Target, a DUF3052 domain-containing protein: MRVLALNPPAHFRALLADAPADLVWLARVAPFDCAVAFADSAKELRAIFTKLEPKLTQDGMIWIAWPKKAAATKTDLHENLVRDIGLDADLVDIKVCAIDSTWSGLKFVRRVRDRVKS

Starting antibody Fv (heavy chain H: and light chain L:, each numbered sequentially): VH: QVQLQQSGPELVRPGVSVKISCKGSGYILSKGGLHWVKQSHAESLEWIGVIYIRVGRTNYNQKFKDKATMTVDISSSTAYLELARLTSEDSAIYYCARLISPLTDEGYWGQGTLVTVSS VL: DIVMTQTPKFLLVSAGDKVTITCKASQSVGEFVTWYQQKPGQSPKLLIYYASERYAGVPDRFTGSGYGTDFTFTISTVQAEDLAVYFCQQYWNSPYTFGGGTKVEIK

Folding the sequences together gives this model.
Amino acid sequence: MRVLALNPPAHFRALLADAPADLVWLARVAPFDCAVAFADSAKELRAIFTKLEPKLTQDGMIWIAWPKKAAATKTDLHENLVRDIGLDADLVDIKVCAIDSTWSGLKFVRRVRDRVKS
Amino acid sequence: QVQLQQSGPELVRPGVSVKISCKGSGYILSKGGLHWVKQSHAESLEWIGVIYIRVGRTNYNQKFKDKATMTVDISSSTAYLELARLTSEDSAIYYCARLISPLTDEGYWGQGTLVTVSS
Amino acid sequence: DIVMTQTPKFLLVSAGDKVTITCKASQSVGEFVTWYQQKPGQSPKLLIYYASERYAGVPDRFTGSGYGTDFTFTISTVQAEDLAVYFCQQYWNSPYTFGGGTKVEIK
């Protein structure tokens, strides 16, 4: 599984030390199976989708992480806005969760009917 | 030369339905969201909703949920707005529009379709 | 629904005058405000997005500013061709509501 991390906070990089050894971490944007992208503005998030969507594999996923309202980092992002930006990038959200005490996450995938005919 | 071309004016009686088309050129209707807007008067614009073309999802202004139905035919690059059970309050100009999005920094509006509901 | 209160409703000005239009949102919308120009018989045209970003090809006399609830659109030196109705729209959260419009006429 090829994995890409964009803008990860220091705490997230520490958690990567416990990651499964069979993951291949990409140093730069290339075709990927899984991405985790951290964003604290809608402008940044739009740029992230523009960069990542063309490189997402047919069965791959993109996790978007944004600061919770209680977090010290201020953001113009909220769940419905993150969802709308992802839908506008032709991806569907299939799971929301708290990534940790600071970050909310939303998982995006290609719609199944869009995968086979690339 | 990306543009949105809408169907012509409609003059209809109360109680019928009308279906407005919006044909996109180039890639404009191959991805992202397409919005519909109602203009009742020169200074009255109302957002009807958005259809996300590839994923097939819709988000309607609750005010229009029982009035309007948005669809798209990707193969013909044509989007549709159907208005049901027309009354004189539905007389307006209806626009399709591409708004600013993550995949495009372009904002294009169709030329508008005048719907007149005669008494 | 987020209410966008746009003022004034009408301006009669001379060529060369400064035009100032405001929109006030009923709750914070961050920078997610667009400004449109609609000339008589035409569809709306995008002028400003993200509150202050000028769309490609829009003359420098058109500017926007604001964040949160209070937004301002300015035409620094109005020209005869600027006769139009101007609208703000928030796109922070659906429904993506418009202001009530400002009709600008030139003497």
């Amino acid at each position: 599984m090829r994995v890409l991390a964009l803008n990860p906070p220091a705490h997230f990089r520490a958690l990567l030390a416990d990651a499964p050894a069979d993951l291949v971490w990409l140093a730069r944007v290339a075709p990927f199976d899984c991405a985790v992208a951290f964003a604290d503005s809608a402008k940044e998030l739009r740029a992230i989708f523009t960069k990542l969507e063309p490189k997402l594999t047919q069965d791959g996923m993109i996790w978007i992480a944004w600061p919770k309202k209680a977090a010290a980092t201020k953001t113009d992002l909220h769940e419905n806005l993150v969802r709308d930006i992802g839908l506008d990038a032709d991806l569907v959200d299939i799971k929301v969760c708290a990534i940790d005490s600071t970050w909310s996450g939303l998982k995006f995938v290609r719609r199944v009917r869009d995968r086979v005919k690339s | 030369q990306v543009q949105l071309q809408q169907s012509g004016p409609e003059l209809v009686r109360p109680g019928v339905s009308v279906k407005i088309s919006c044909k996109g050129s180039g890639y404009i209707l191959s991805k992202g969201g397409l919005h519909w807007v109602k203009q009742s008067h020169a200074e009255s614009l109302e957002w009807i909703g958005v259809i996300y073309i590839r994923v097939g999802r819709t988000n309607y202004n609750q005010k229009f949920k029982d009035k309007a139905t948005m669809t798209v035919d990707i193969s013909s690059s044509t989007a549709y707005l159907e208005l049901a059970r027309l009354t004189s309050e539905d007389s307006a100009i209806y626009y399709c529009a591409r708004l600013i999005s993550p995949l495009t920094d372009e904002g294009y509006w169709g030329q508008g379709t005048l719907v007149t509901v005669s008494s | 629904d987020i209410v966008m209160t746009q003022t004034p409703k009408f301006l009669l000005v001379s060529a060369g005058d400064k035009v100032t239009i405001t929109c006030k949102a009923s709750q914070s919308v961050g920078e997610f405000v667009t400004w449109y120009q609609q000339k008589p018989g035409q569809s709306p045209k995008l002028l400003i997005y993200y509150a202050s970003e000028r769309y490609a090809g829009v003359p420098d006399r058109f500017t926007g500013s604001g964040y949160g609830t209070d937004f301002t659109f300015t035409i620094s030196t109005v020209q005869a061709e600027d006769l139009a109705v101007y609208f703000c729209q928030q796109y922070w959260n659906s429904p993506y509501t418009f202001g009530g419009g400002t009709k600008v006429e030139i003497k």

All structures and effects on binding were computed, and are best read as plausible predictions rather than measurements.

## Design 1

The pair L:E31G and L:N93H was predicted to underperform the starting antibody, which remained the template. L:E31 had sat near the like-charged target D76, and L:N93 against target H78. Although removing the glutamate might have eased repulsion, the variant could not be placed reliably, and neither substitution could be blamed individually.

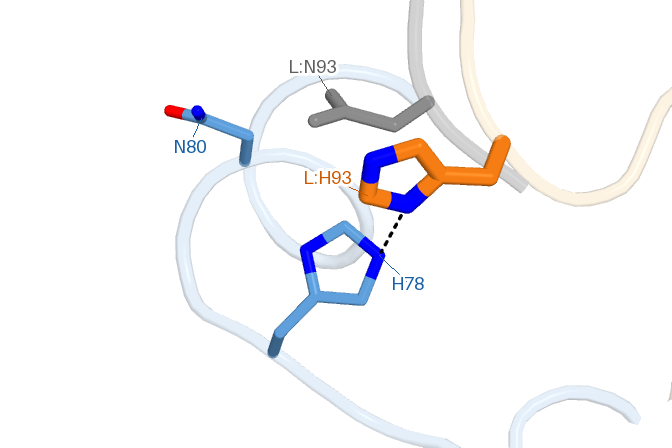
L:N93H beside target H78 and N80, with the old side chain gray, the new one orange and target residues blue. Each close-up shows one of several predicted models, with close polar atoms joined by dashes; a bond that most other predictions lack is treated as absent in the text.

## Design 2

The L:F32E substitution seemed to hurt predicted binding. The phenylalanine had rested against target A42, D76 and L81, whereas the variant had no dependable binding geometry. Glutamate probably sacrificed nonpolar contact while bringing another negative charge toward target D76.

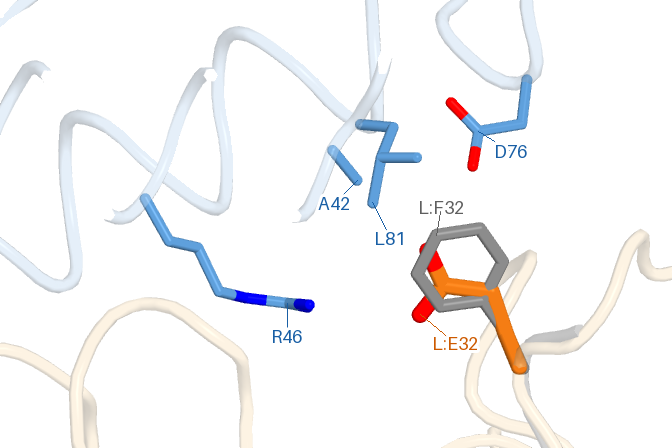
L:F32E laid onto the template's pose, with target A42, R46, D76 and L81.

## Design 3

Against the target, the H:Y52L form was modelled to perform worse than the template. The tyrosine had lain against target L87 and D88. With leucine, the antibody's placement became uncertain, perhaps because a shorter, branched side chain could not cover the same surface.

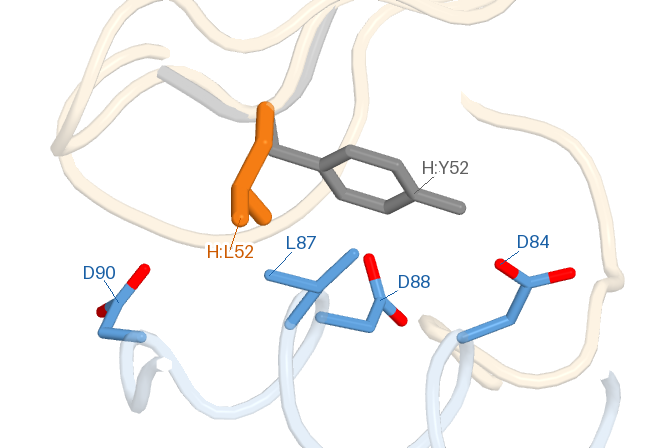
H:Y52L laid onto the template's pose, with target D84, L87, D88 and D90.

## Design 4

According to the prediction, L:W92D made the binder worse at holding the target. Tryptophan had contacted target D76, H78 and L81, with a backbone hydrogen bond to H78. No trustworthy arrangement emerged for aspartate, which presumably offered too little surface and an unfavorable charge near target D76.

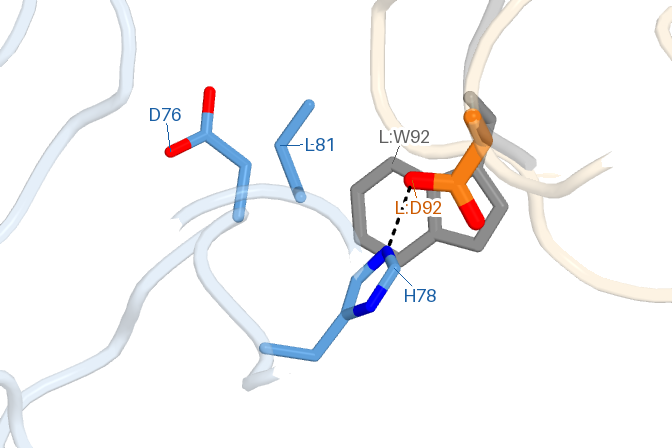
L:W92D with target D76, H78 and L81.

## Design 5

H:L103M yielded a much better predicted binder and became the template. Leucine, in the third heavy-chain binding loop, had reached only target D88 and A89. Methionine kept both and added target R46, F49 and I85, suggesting that its longer, flexible side chain fitted further across this helical surface. Meanwhile, H:P102 shifted its packing from target R46 to A42, and L:N93 gained a hydrogen bond to target N80.

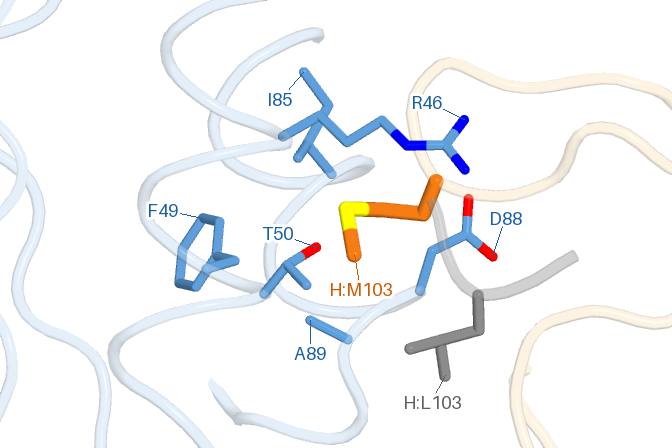
H:L103M, with the old binder laid onto the new pose, among target R46, F49, T50, I85, D88 and A89.

## Design 6

L:N93K was predicted to fall far short of the template. Asparagine had touched target H78 and hydrogen-bonded to N80, but the lysine variant could not be positioned with confidence. A long, positively charged side chain may have been a poor fit at this polar site.

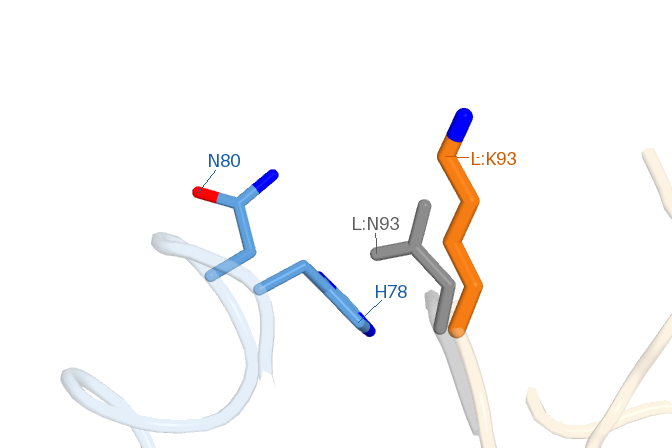
L:N93K with target H78 and N80.

## Design 7

Together, H:R54Y and H:V55L appeared to hurt modelled binding severely. H:R54 had contacted target D90 and D114, while H:V55 had nestled against target D90, L91 and V92 and made a backbone hydrogen bond to R111. The variant's binding mode was unresolved. Lost positive charge near the aspartates or crowding by leucine could have contributed, but the two were not separated.

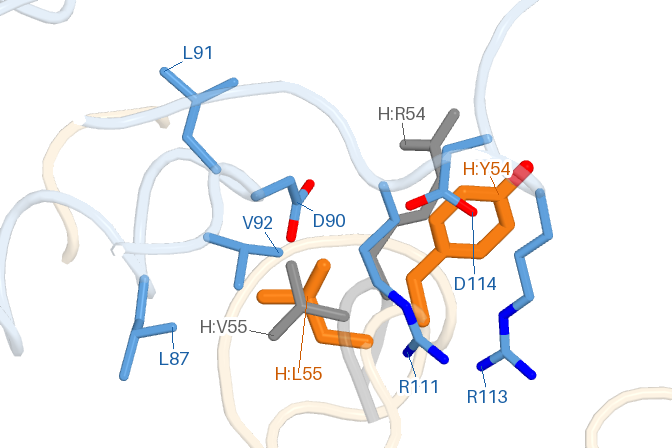
H:R54Y and H:V55L with target residues including D90, L91, V92, R111 and D114.

## Design 8

The H:S101L form was computed to perform worse than the template. Serine had hydrogen-bonded to target D88, whereas leucine found no lasting contact, so a polar interaction was apparently surrendered without local compensation. Elsewhere, L:Y50 gained a hydrogen bond to target R46, and H:P102 lost contact with target A42.

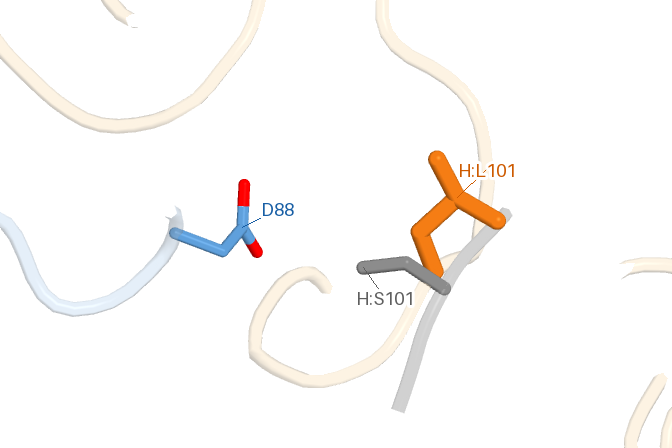
H:S101L with target D88.

## Design 9

In the prediction, L:N93Q left the binder far worse at holding the target. Glutamine maintained neither asparagine's contact with target H78 nor its hydrogen bond to N80, and H:P102 parted from target A42. Since both side chains end in an amide, the extra length was the likely problem.

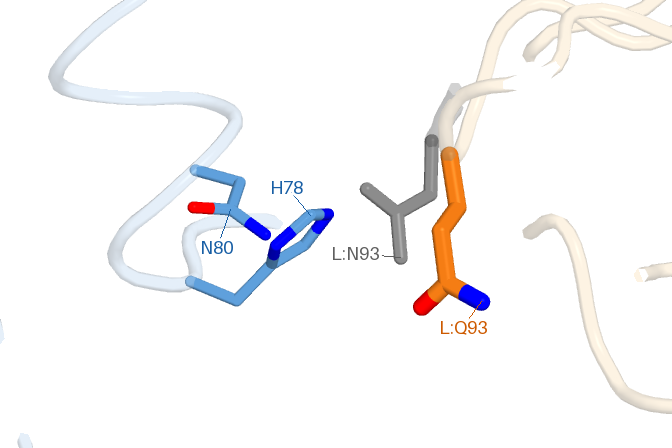
L:N93Q with target H78 and N80.

## Design 10

L:G30F gave a better predicted binder and joined H:M103 in the template. Glycine, in the first light-chain binding loop, had made no consistent contact. Phenylalanine reached target loop residues T75 and D76, probably helping by extending the interface. L:W92 exchanged packing against target D76 for a hydrogen bond to its backbone, and L:F32 lost contact with target L81. The bond between L:N93 and target N80 also disappeared, suggesting that it was dispensable.

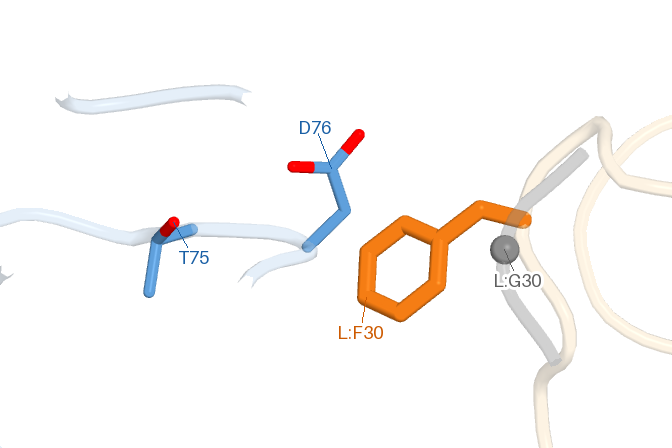
L:G30F with target T75 and D76.

## Design 11

H:M103I was predicted to underperform the template by a wide margin. Methionine had spanned target R46, F49, I85, D88 and A89, but isoleucine retained only A89, and H:P102 lost its backbone hydrogen bond to target R46. Taken with the original leucine, this implied that unbranched reach mattered more than hydrophobicity alone.

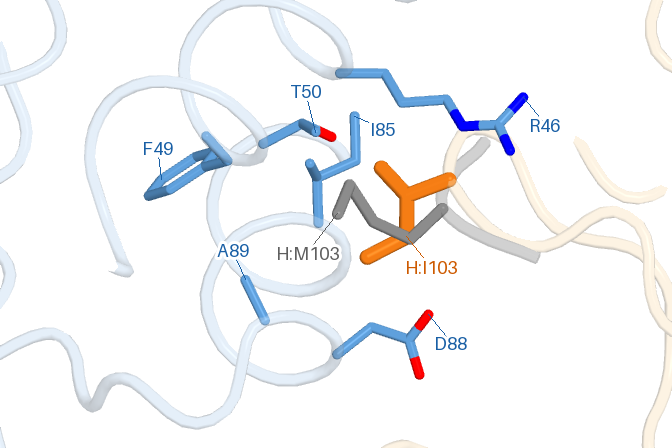
H:M103I with target R46, F49, T50, I85, D88 and A89.

## Design 12

The combination of H:G56V and L:Y50W seemed to help predicted binding, and both entered the template. Tryptophan lay against target K43, where tyrosine had lacked a stable contact; a broad aromatic ring can suit lysine's long, cationic side chain. H:V56, like the glycine before it, only grazed target R111. L:F32 regained target L81, while H:V55 lost its backbone hydrogen bond to target R111. Neither substitution was tested alone, so the gain belonged to the pair.

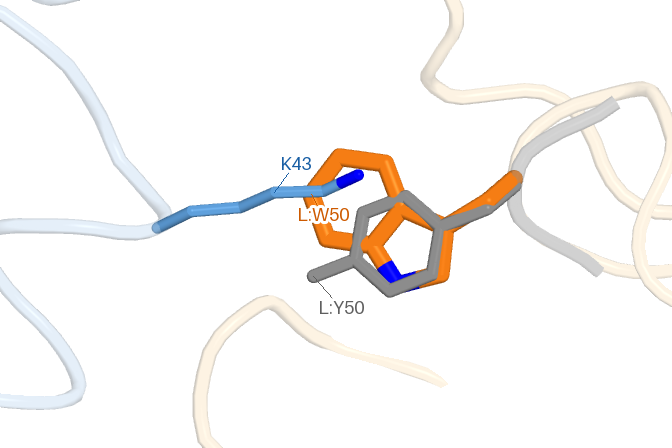
L:Y50W with target K43.

## Design 13

The form carrying H:I28T and H:S101Y was modelled about on a par with the template and was not retained. Neither H:I28 nor H:T28 engaged the target steadily. Tyrosine replaced serine's hydrogen bond to target D88 with packing against D84, I85 and D88, possibly supplying the compensation that leucine had lacked. Hydrogen bonds appeared between H:N59 and target D84 and, through backbone atoms, between H:V55 and target R111 and between H:M103 and target D88. H:P102 lost target A42.

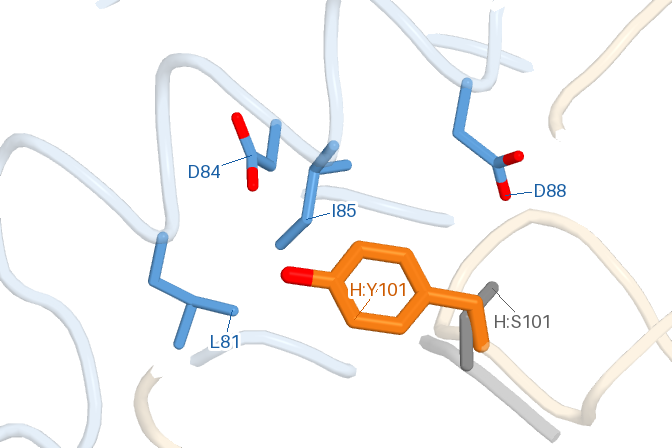
H:S101Y with target L81, D84, I85 and D88.

## Design 14

According to the prediction, L:W92Y with L:N93D made the binder neither clearly better nor worse, and the template stood. Tyrosine preserved tryptophan's hydrogen bonds to target D76 and H78 and its packing against H78, and also leaned on D76 and L81. Aspartate contacted target H78 as asparagine had. Conserving an aromatic ring and a short polar neighbor may have sufficed.

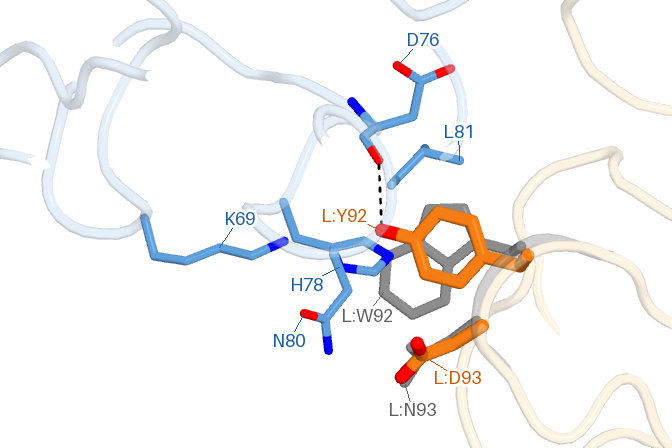
L:W92Y and L:N93D with target K69, D76, H78, N80 and L81.

## Design 15

L:W92M produced a worse predicted binder than the template and was not kept. Methionine merely brushed target H78 and L81, losing tryptophan's hydrogen bonds to D76 and H78. H:Y52 also lost its hydrogen bond and packing with target D84, and H:P102 lost target A42, although H:V55 recovered its backbone bond to target R111. A flexible nonpolar chain apparently could not stand in for a ring here.

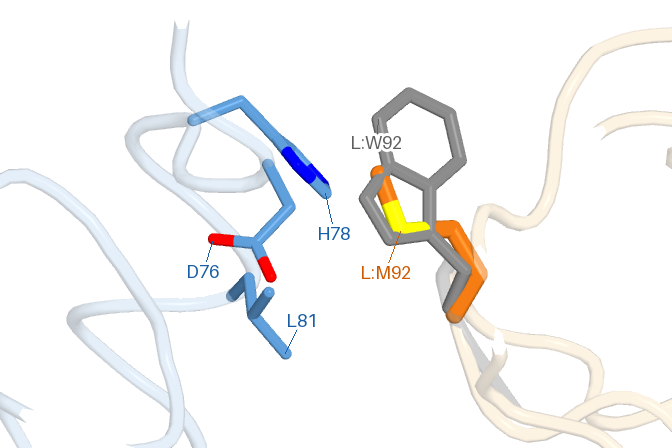
L:W92M with target D76, H78 and L81.

## Final design and target preferences

Design 12 was the best overall. It carried H:G56V, H:L103M, L:G30F and L:Y50W, had a confidently modelled interface, and was predicted to bind far better than the starting antibody.

Final sequence: VH: QVQLQQSGPELVRPGVSVKISCKGSGYILSKGGLHWVKQSHAESLEWIGVIYIRVVRTNYNQKFKDKATMTVDISSSTAYLELARLTSEDSAIYYCARLISPMTDEGYWGQGTLVTVSS VL: DIVMTQTPKFLLVSAGDKVTITCKASQSVFEFVTWYQQKPGQSPKLLIYWASERYAGVPDRFTGSGYGTDFTFTISTVQAEDLAVYFCQQYWNSPYTFGGGTKVEIK

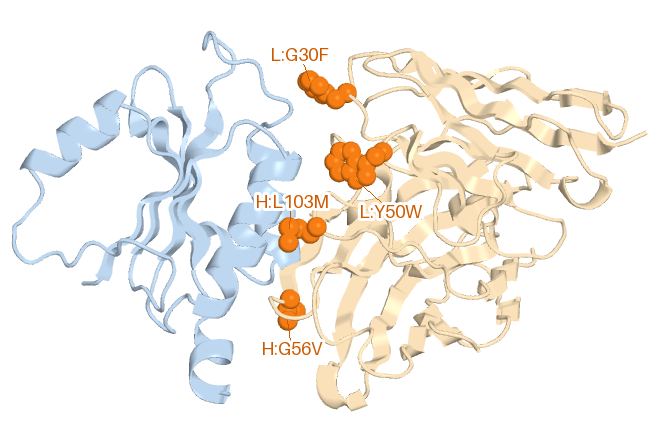
The whole final complex, with the target pale blue, the binder pale orange and side chains that differ from the start as orange spheres.

Against the target's helices, the predictions favored a long, unbranched nonpolar side chain at H:103, where methionine reached target F49 and I85. They also favored aromatic rings at H:52, L:30, L:32 and L:92, and tryptophan at L:50 when paired with H:V56. L:93 appeared to need a short polar residue beside target H78, and H:101 a residue that engaged target D88 by hydrogen bonding or packing. Untested contacts completed the interface, including salt bridges from H:R57 to target D93 and from H:D105 to target R46.

The predictions disfavored acidic replacements for L:F32 or L:W92 near target D76, methionine at L:92, leucine at H:52 or H:101, branched residues at H:103, longer side chains at L:93, and the combination of H:R54Y with H:V55L.